A minibinder against a SpoIIAA-like protein from Celeribacter

The target was a SpoIIAA-like protein from Celeribacter, or possibly one domain of it. Its site was a mostly helical surface, with nonpolar side chains lying among arginines and bordered by acidic loops.

Target sequence: MTVQTRIIDHGRLIFLRFTGVQTAASVETDIQNVRNLIGFRPDIPELVDLSDIIEDNIDYNGMRRLARIVNDQSLDSDFKKRIALYAPHESTFGSARMFSTLTELEEGNTVSQAFHTPEEALAWLGRPETRFEDLPDYDLIAAE

Starting binder, 64 residues: MPEPEEDLSPETREDRAFLRGFLRDELGESDEAIDKKLAGKTPEQIAELARGIGDFERRSRRRQ

Backbone model:
């Protein structure tokens, strides 16, 4: 399994962690399944941990498909949905910025941004925590 | 009609041309779709979008 996905904090945050080698097809499937989470609503903000990705082989068209999927999932949202991408490594940060750029260029109701640190990502989501370890339900995530 | 040139710096014109080329050549978008995507964006937004695309390429080659 190359992704962990969980709704935490009483439905207030979706947490995703991608690990290992990622492809457009694998990420597409995992993102498409987010709407199937029990308790999913289209306006729940997302925190995406990309720190354990070894490699991604996603081209421009693959990134556009991902951007279209996330924008499709937020179409029924009353508010802009925020997706914060934590990407501390240089190559992963570049990929995350590309995804965020394409998300802005596509029509939709999603705002996405890449960050080098957990504190910046959490602050952008309006969260009071400065470390992922302080998130509600983090013990359930860490048991992996 | 001279309005676009008076409204845009040389840097913004270059960034818009870069975005149009990227959307057309790499993503196959029509001029109409590109016009719609770029419409209403400020020079600062245009610069940020252009940087996001260009930054990925530069990071991939930073070891040079």
């Amino acid at each position: 399994m190359t992704v962990q996905t969980r709704i935490i904090d009483h439905g207030r945050l979706i947490f995703l962690r991608f690990t290992g080698v990622q492809t457009a097809a694998s990420v597409e499937t995992d993102i498409q399944n987010v709407r199937n989470l029990i308790g999913f609503r289209p306006d729940i903000p997302e925190l995406v941990d990309l720190s354990d990705i070894i490699e991604d082989n996603i081209d421009y068209n693959g990134m556009r498909r991902l951007a279209r999927i996330v924008n499709d999932q937020s179409l029924d949202s009353d508010f802009k949905k925020r997706i914060a991408l934590y990407a501390p490594h240089e190559s992963t940060f570049g990929s995350a910025r590309m995804f965020s750029t394409l998300t802005e260029l596509e029509e939709g109701n999603t705002v996405s941004q890449a960050f080098h640190t957990p504190e910046e990502a959490l602050a952008w989501l309006g969260r009071p925590e400065t470390r992922f370890e302080d998130l509600p339900d983090y013990d359930l995530i860490a048991a992996e | 009609m001279p309005e676009p040139e008076e409204d845009l710096s040389p840097e913004t014109r270059e960034d818009r041309a870069f975005l149009r080329g990227f959307l057309r050549d790499e993503l196959g978008e029509s001029d109409e779709a590109i016009d719609k995507k770029l419409a209403g964006k400020t020079p600062e937004q245009i610069a940020e979008l252009a940087r996001g695309i260009g930054d990925f390429e530069r990071r991939s080659r930073r070891r040079q």

Every structure and every verdict on binding came from computation, and none was measured. At the start, the binder's first helix lay against target Y60 and R64, its second reached target L105 to E107, and its third ran along target G94 to L105. A script chose the mutations, and each trial was built on and compared with the best design so far, called the reference.

Trial 1, L49H with G52N, was a predicted improvement on the reference. In the binder's third helix, H49 kept the leucine's contacts with target T101, E104 and L105 and added a hydrogen bond to T101. Where glycine had only grazed the surface, N52 hydrogen-bonded to target R97 and T101. Supplying these polar groups with partners probably outweighed a lost salt bridge between binder E48 and target R97. Both mutations were carried forward.

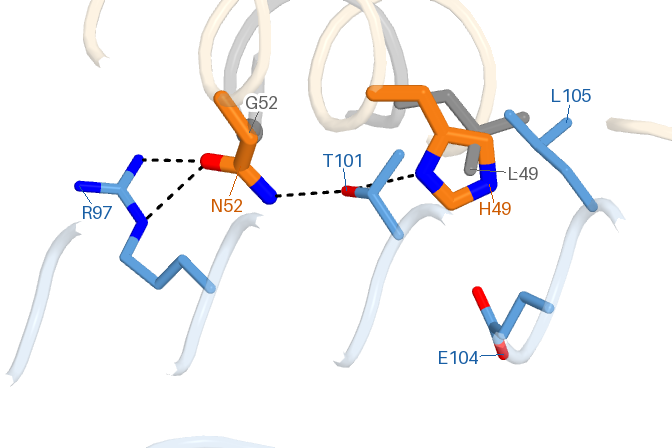
L49H and G52N beside target R97, T101, E104 and L105, with old side chains gray, new ones orange and target residues blue. The close-ups each come from a single predicted structure, whose polar contacts are dashed; the description keeps to bonds found in a majority of the models.

In trial 2, the calculation for Q45L with F56Y suggested poorer binding. Binder position 45, in the third helix, hardly reached target E104 with either side chain. F56 had rested on target Y60, S95 and M98, and tyrosine added contact with M63 and a hydrogen bond to the I58 backbone. However, binder H49 lost its bond to target T101. That loss, or the cost of burying a hydroxyl, may have outweighed the additions.

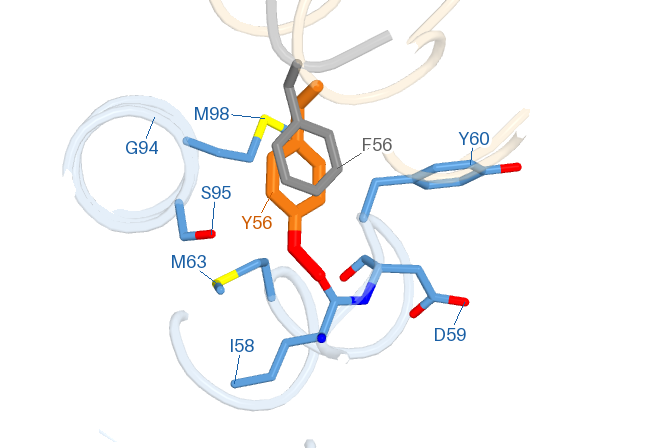
F56Y among target I58, Y60, M63, S95 and M98.

Predicted affinity for L27S with N52E, in trial 3, was severely compromised. Binder L27, in the first helix, had lain against target Y60, N61 and R64, while N52 had bonded to target R97 and T101. The mutant could not be placed reliably on the target. Serine offers little nonpolar surface and glutamate lacks asparagine's hydrogen-bond donor, so either could have been responsible.

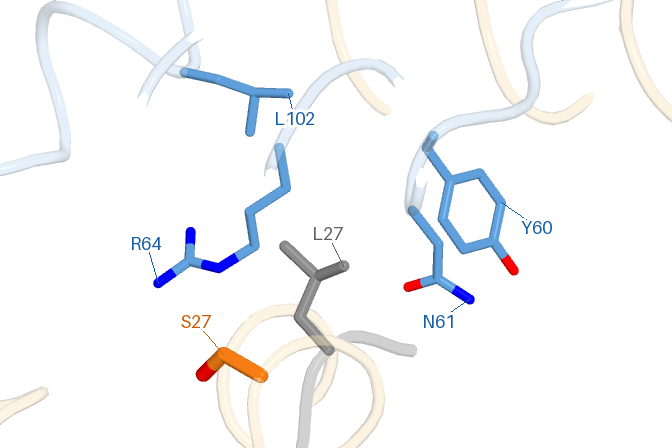
L27S with target Y60, N61, R64 and L102.

Trial 4 combined E29Y and K37H, and the expected consequence for complex formation was a large loss. Binder E29, in a loop, had formed a salt bridge with target R64, and K37, in the second helix, had touched target L105 and E106. No trustworthy arrangement emerged for the mutant. Removing two charges from this highly charged edge of the interface was a plausible cause.

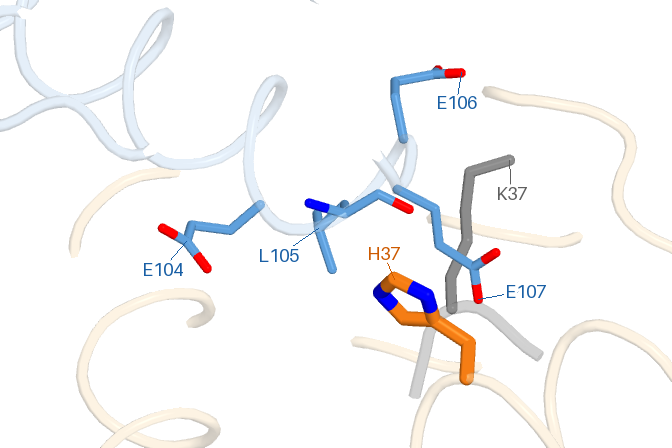
K37H near target E104, L105, E106 and E107.

Trial 5, Q45F with R63H, was modelled as a step back from the reference. In the third helix, F45 settled on target E104 and L105, which binder H49 ceased to touch, and H63 gave up the arginine's faint contact with target D56. The new ring appeared to compete with H49 for a surface that was already covered.

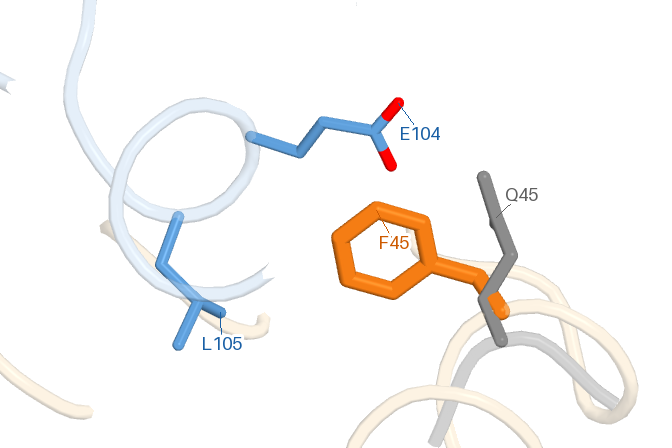
Q45F beside target E104 and L105.

Evaluation of M1S with S60Q, in trial 6, pointed to better predicted binding. The binder's first residue had no lasting contact before or after. In the third helix, S60 had also lacked a partner, but the longer glutamine hydrogen-bonded to the backbone of target I58. Binder R59 gained contact with target S91, while binder E57 lost a hydrogen bond to target Y60. Glutamine's reach was the likelier explanation, although it was not tested alone. Both mutations entered the reference.

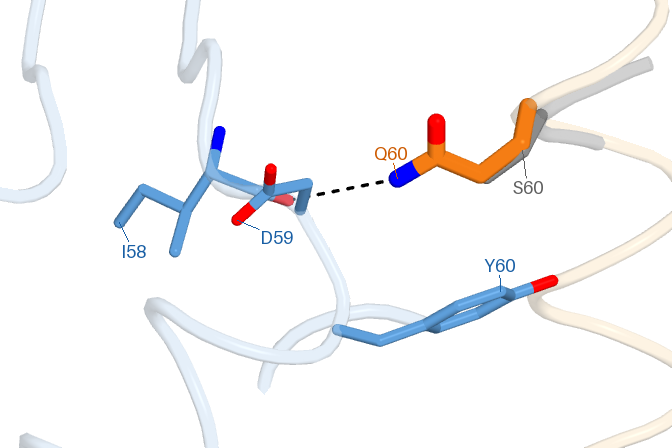
S60Q beside target I58, D59 and Y60.

In trial 7, computed affinity for E26L with L38Q fell sharply. Binder L26, in the first helix, leaned on target Y60 as the glutamate had, but neighboring L27 came away from target Y60 and N61. In the second helix, Q38 lost the leucine's slight touch on target L105. These changes hardly explained so large a fall; a polar residue at 38 may also have unsettled the binder's own core.

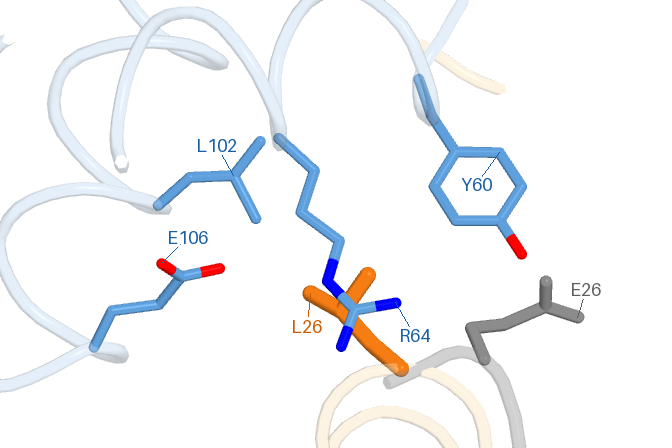
E26L with target Y60, R64, L102 and E106, the old binder laid onto the new pose.

K37T with F56M, in trial 8, brought a large predicted loss in complex formation. Binder K37 had touched target L105 and paired with E106, while F56 had nestled among target Y60, M63, S95 and M98. The mutant's position was too uncertain to interpret. Threonine cannot form the salt bridge and methionine lacks a broad, rigid ring, so two separate supports may have weakened together.

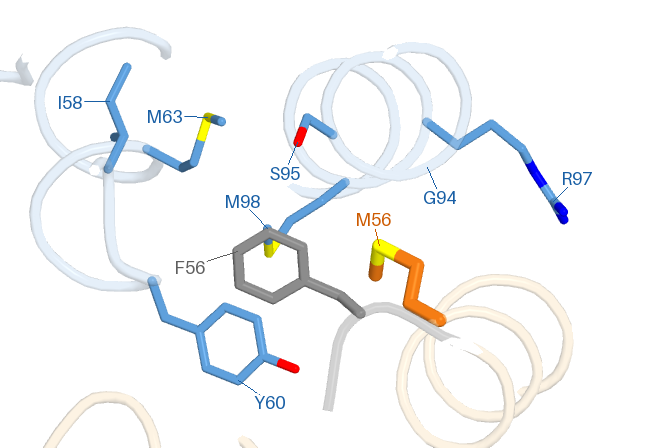
F56M among target Y60, M63, S95 and M98.

Trial 9, N52Q with R59Y, was computed to be a steep regression. In the third helix, Q52 kept the hydrogen bond to target T101 but lost the one to R97, and binder H49 also lost its bond to T101. Y59 touched target S91 as arginine had. New contacts from binder K41 and F56 did not compensate. One extra methylene may have spoiled the spacing of the polar network, though the tyrosine could have contributed.

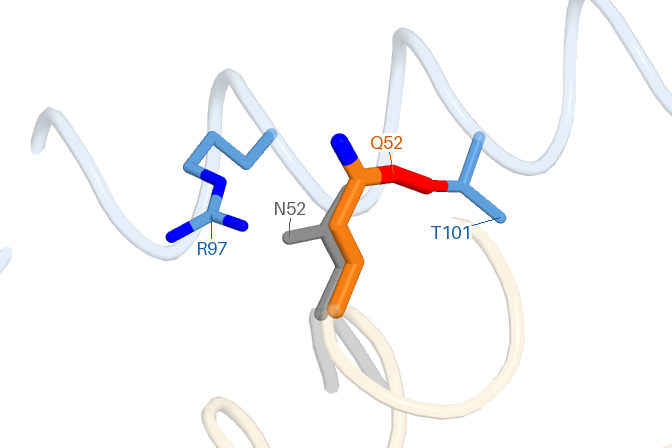
N52Q beside target R97 and T101.

Modelling R51L with Q60D, in trial 10, suggested weaker binding. Leucine at binder position 51 removed a positive charge close to target R97, which in principle should have helped. D60, however, lost the glutamine's bond to the target I58 backbone and found no other partner. Aspartate was probably too short, and its charge ill suited to a target loop carrying D56 and D59.

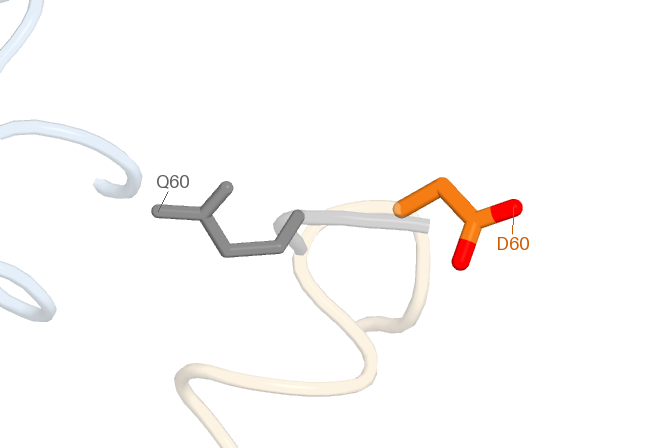
Q60D with the old binder laid onto the new pose and no target residue near enough to draw.

Predicted affinity for F22M with K37E, in trial 11, was greatly reduced. Binder F22, in the first helix, had pressed against target Y60 and M98, and K37 had formed a salt bridge with target E106. The mutant had no dependable placement. Reversing a charge beside the acidic loop could have caused repulsion, but that effect could not be separated from the loss of the aromatic ring.

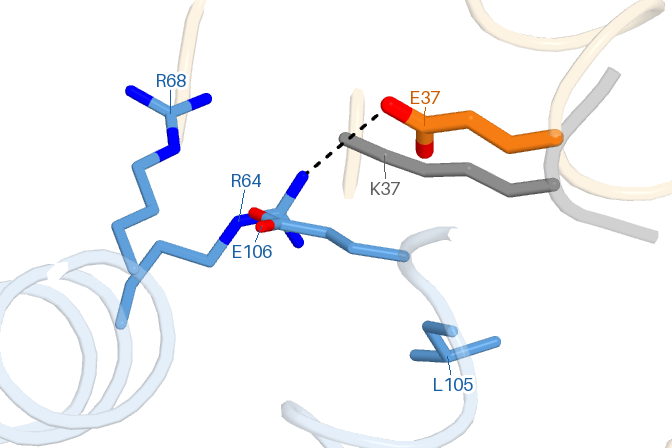
K37E with target R64, R68, L105 and E106.

Trial 12 paired E14Q with F56W and made essentially no difference to predicted complex formation. Binder position 14, in the first helix, had no regular target contact in either form. W56 retained target Y60 and M98 and exchanged M63 and S95 for D59, while binder E57 regained its hydrogen bond to target Y60. The site seemed to tolerate a larger ring without rewarding it, and the reference was retained.

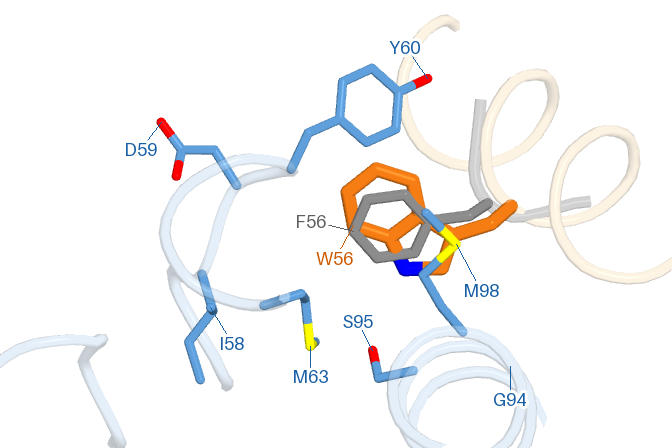
F56W among target D59, Y60, M63, S95 and M98.

Trial 13, L27T with E57A, was predicted to fall short of the reference. Binder T27 still touched target R64 but lost the backbone hydrogen bond to it, along with contact to Y60 and N61. In the third helix, A57 no longer reached target Y60. Both smaller side chains thus withdrew from the same tyrosine, which probably cost more than binder K41 and F56 gained elsewhere.

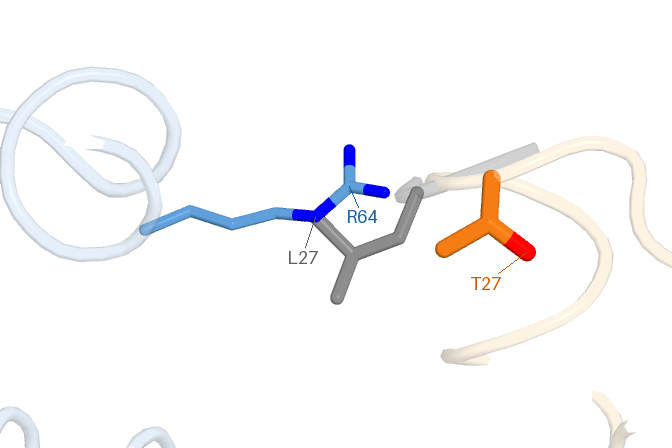
L27T beside target R64, the old binder laid onto the new pose.

In trial 14, the prediction for E26W with Q60Y indicated poorer binding. Binder W26 lay on target Y60, as glutamate had, without gaining a partner. The tyrosine at binder position 60 rested against target D59 and Y60 but gave up the hydrogen bond to the I58 backbone. Aromatic bulk at these two positions was apparently a poor exchange for the polar groups.

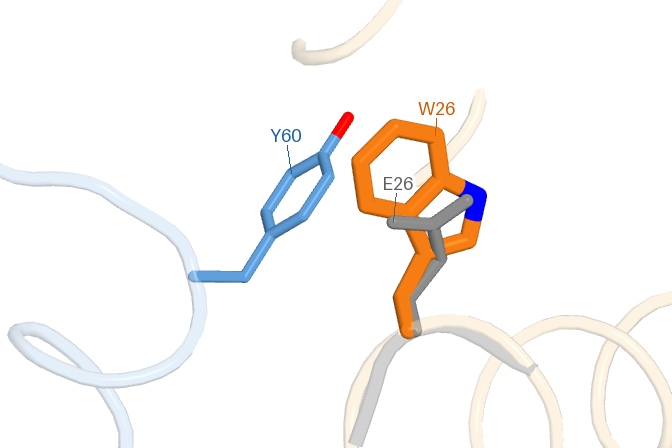
E26W beside target Y60.

Computed affinity for L23M with E57L, in trial 15, was greatly improved. In the first helix, M23 reached target L105, whereas leucine had made no persistent contact. L57 lay against target Y60 like the glutamate before it, but offered the ring a wholly nonpolar surface. The first helix also adjusted: binder F22 gained target L102, E26 traded packing on target Y60 for a hydrogen bond and added a backbone bond to R64, and L27 left target Y60 and N61. Better hydrophobic burial was a likely cause, though neither mutation could be credited alone. Both were kept.

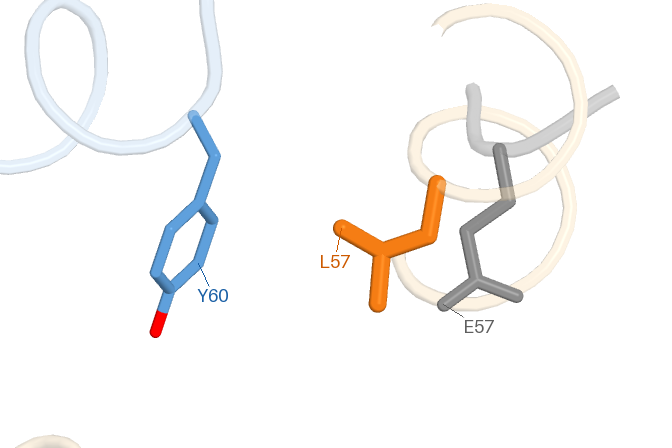
E57L beside target Y60.

L19M with Q60R, in trial 16, led to a large loss in modelled complex formation. Binder M19, in the first helix, turned a marginal contact with target L105 into a full one. Q60 had by now been resting on target D59; arginine instead formed a salt bridge with target D56 and hydrogen bonds to S95 and the I58 backbone. Yet binder H49 lost its bond to target T101, and both H49 and K41 lost their packing against target E104. The new contacts may have been made at the expense of the central fit.

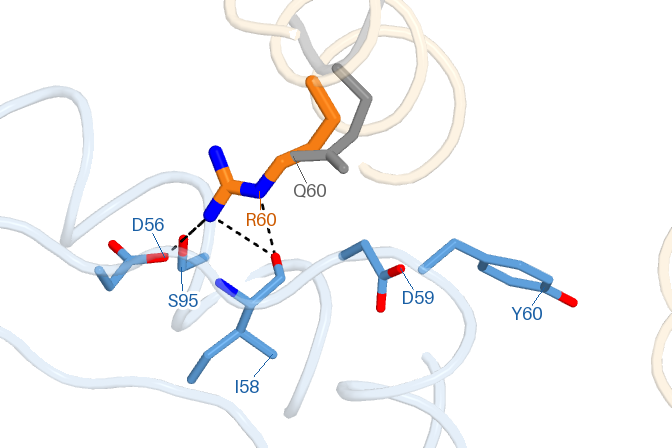
Q60R among target D56, I58, D59, Y60 and S95.

The best design overall was that of trial 15, carrying M1S, L23M, L49H, G52N, E57L and S60Q. It was predicted to bind far better than the start, and its interface was modelled with confidence.

Final sequence: SPEPEEDLSPETREDRAFLRGFMRDELGESDEAIDKKLAGKTPEQIAEHARNIGDFLRRQRRRQ

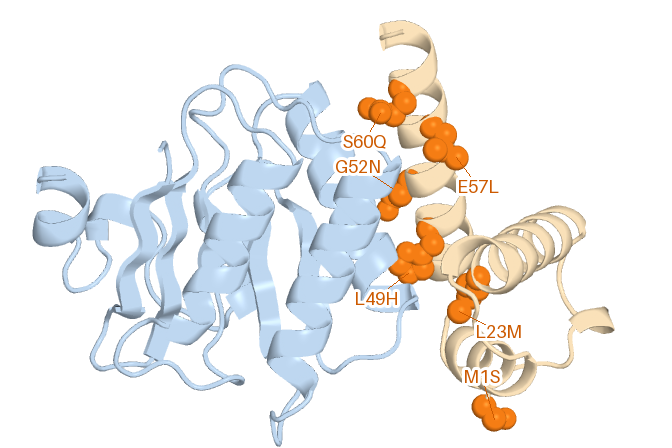
The whole final complex, with the target pale blue, the binder pale orange and side chains that differ from the start as orange spheres.

Because mutations came in pairs, the preferences of single positions remained inferences. The predictions favored nonpolar cover for target Y60, M63, M98, L102 and L105, supplied by binder F22, M23, L27, I53, F56 and L57, with tryptophan tolerated at 56. Beside this patch they favored compact hydrogen-bonding side chains, H49 and N52, facing target T101 and R97; every variant seen to lose the bond from H49 to T101 fared worse. At the edges they favored lysine at binder position 37, near target E104 and E106, and a neutral glutamine at 60, near target I58 and D59.

The predictions disfavored pairs that shortened binder L27, replaced K37, lengthened N52, or put a charge or a ring at position 60. Added contacts were not enough in themselves: the favored designs extended the interface while keeping the hydrogen bonds around target T101 in place.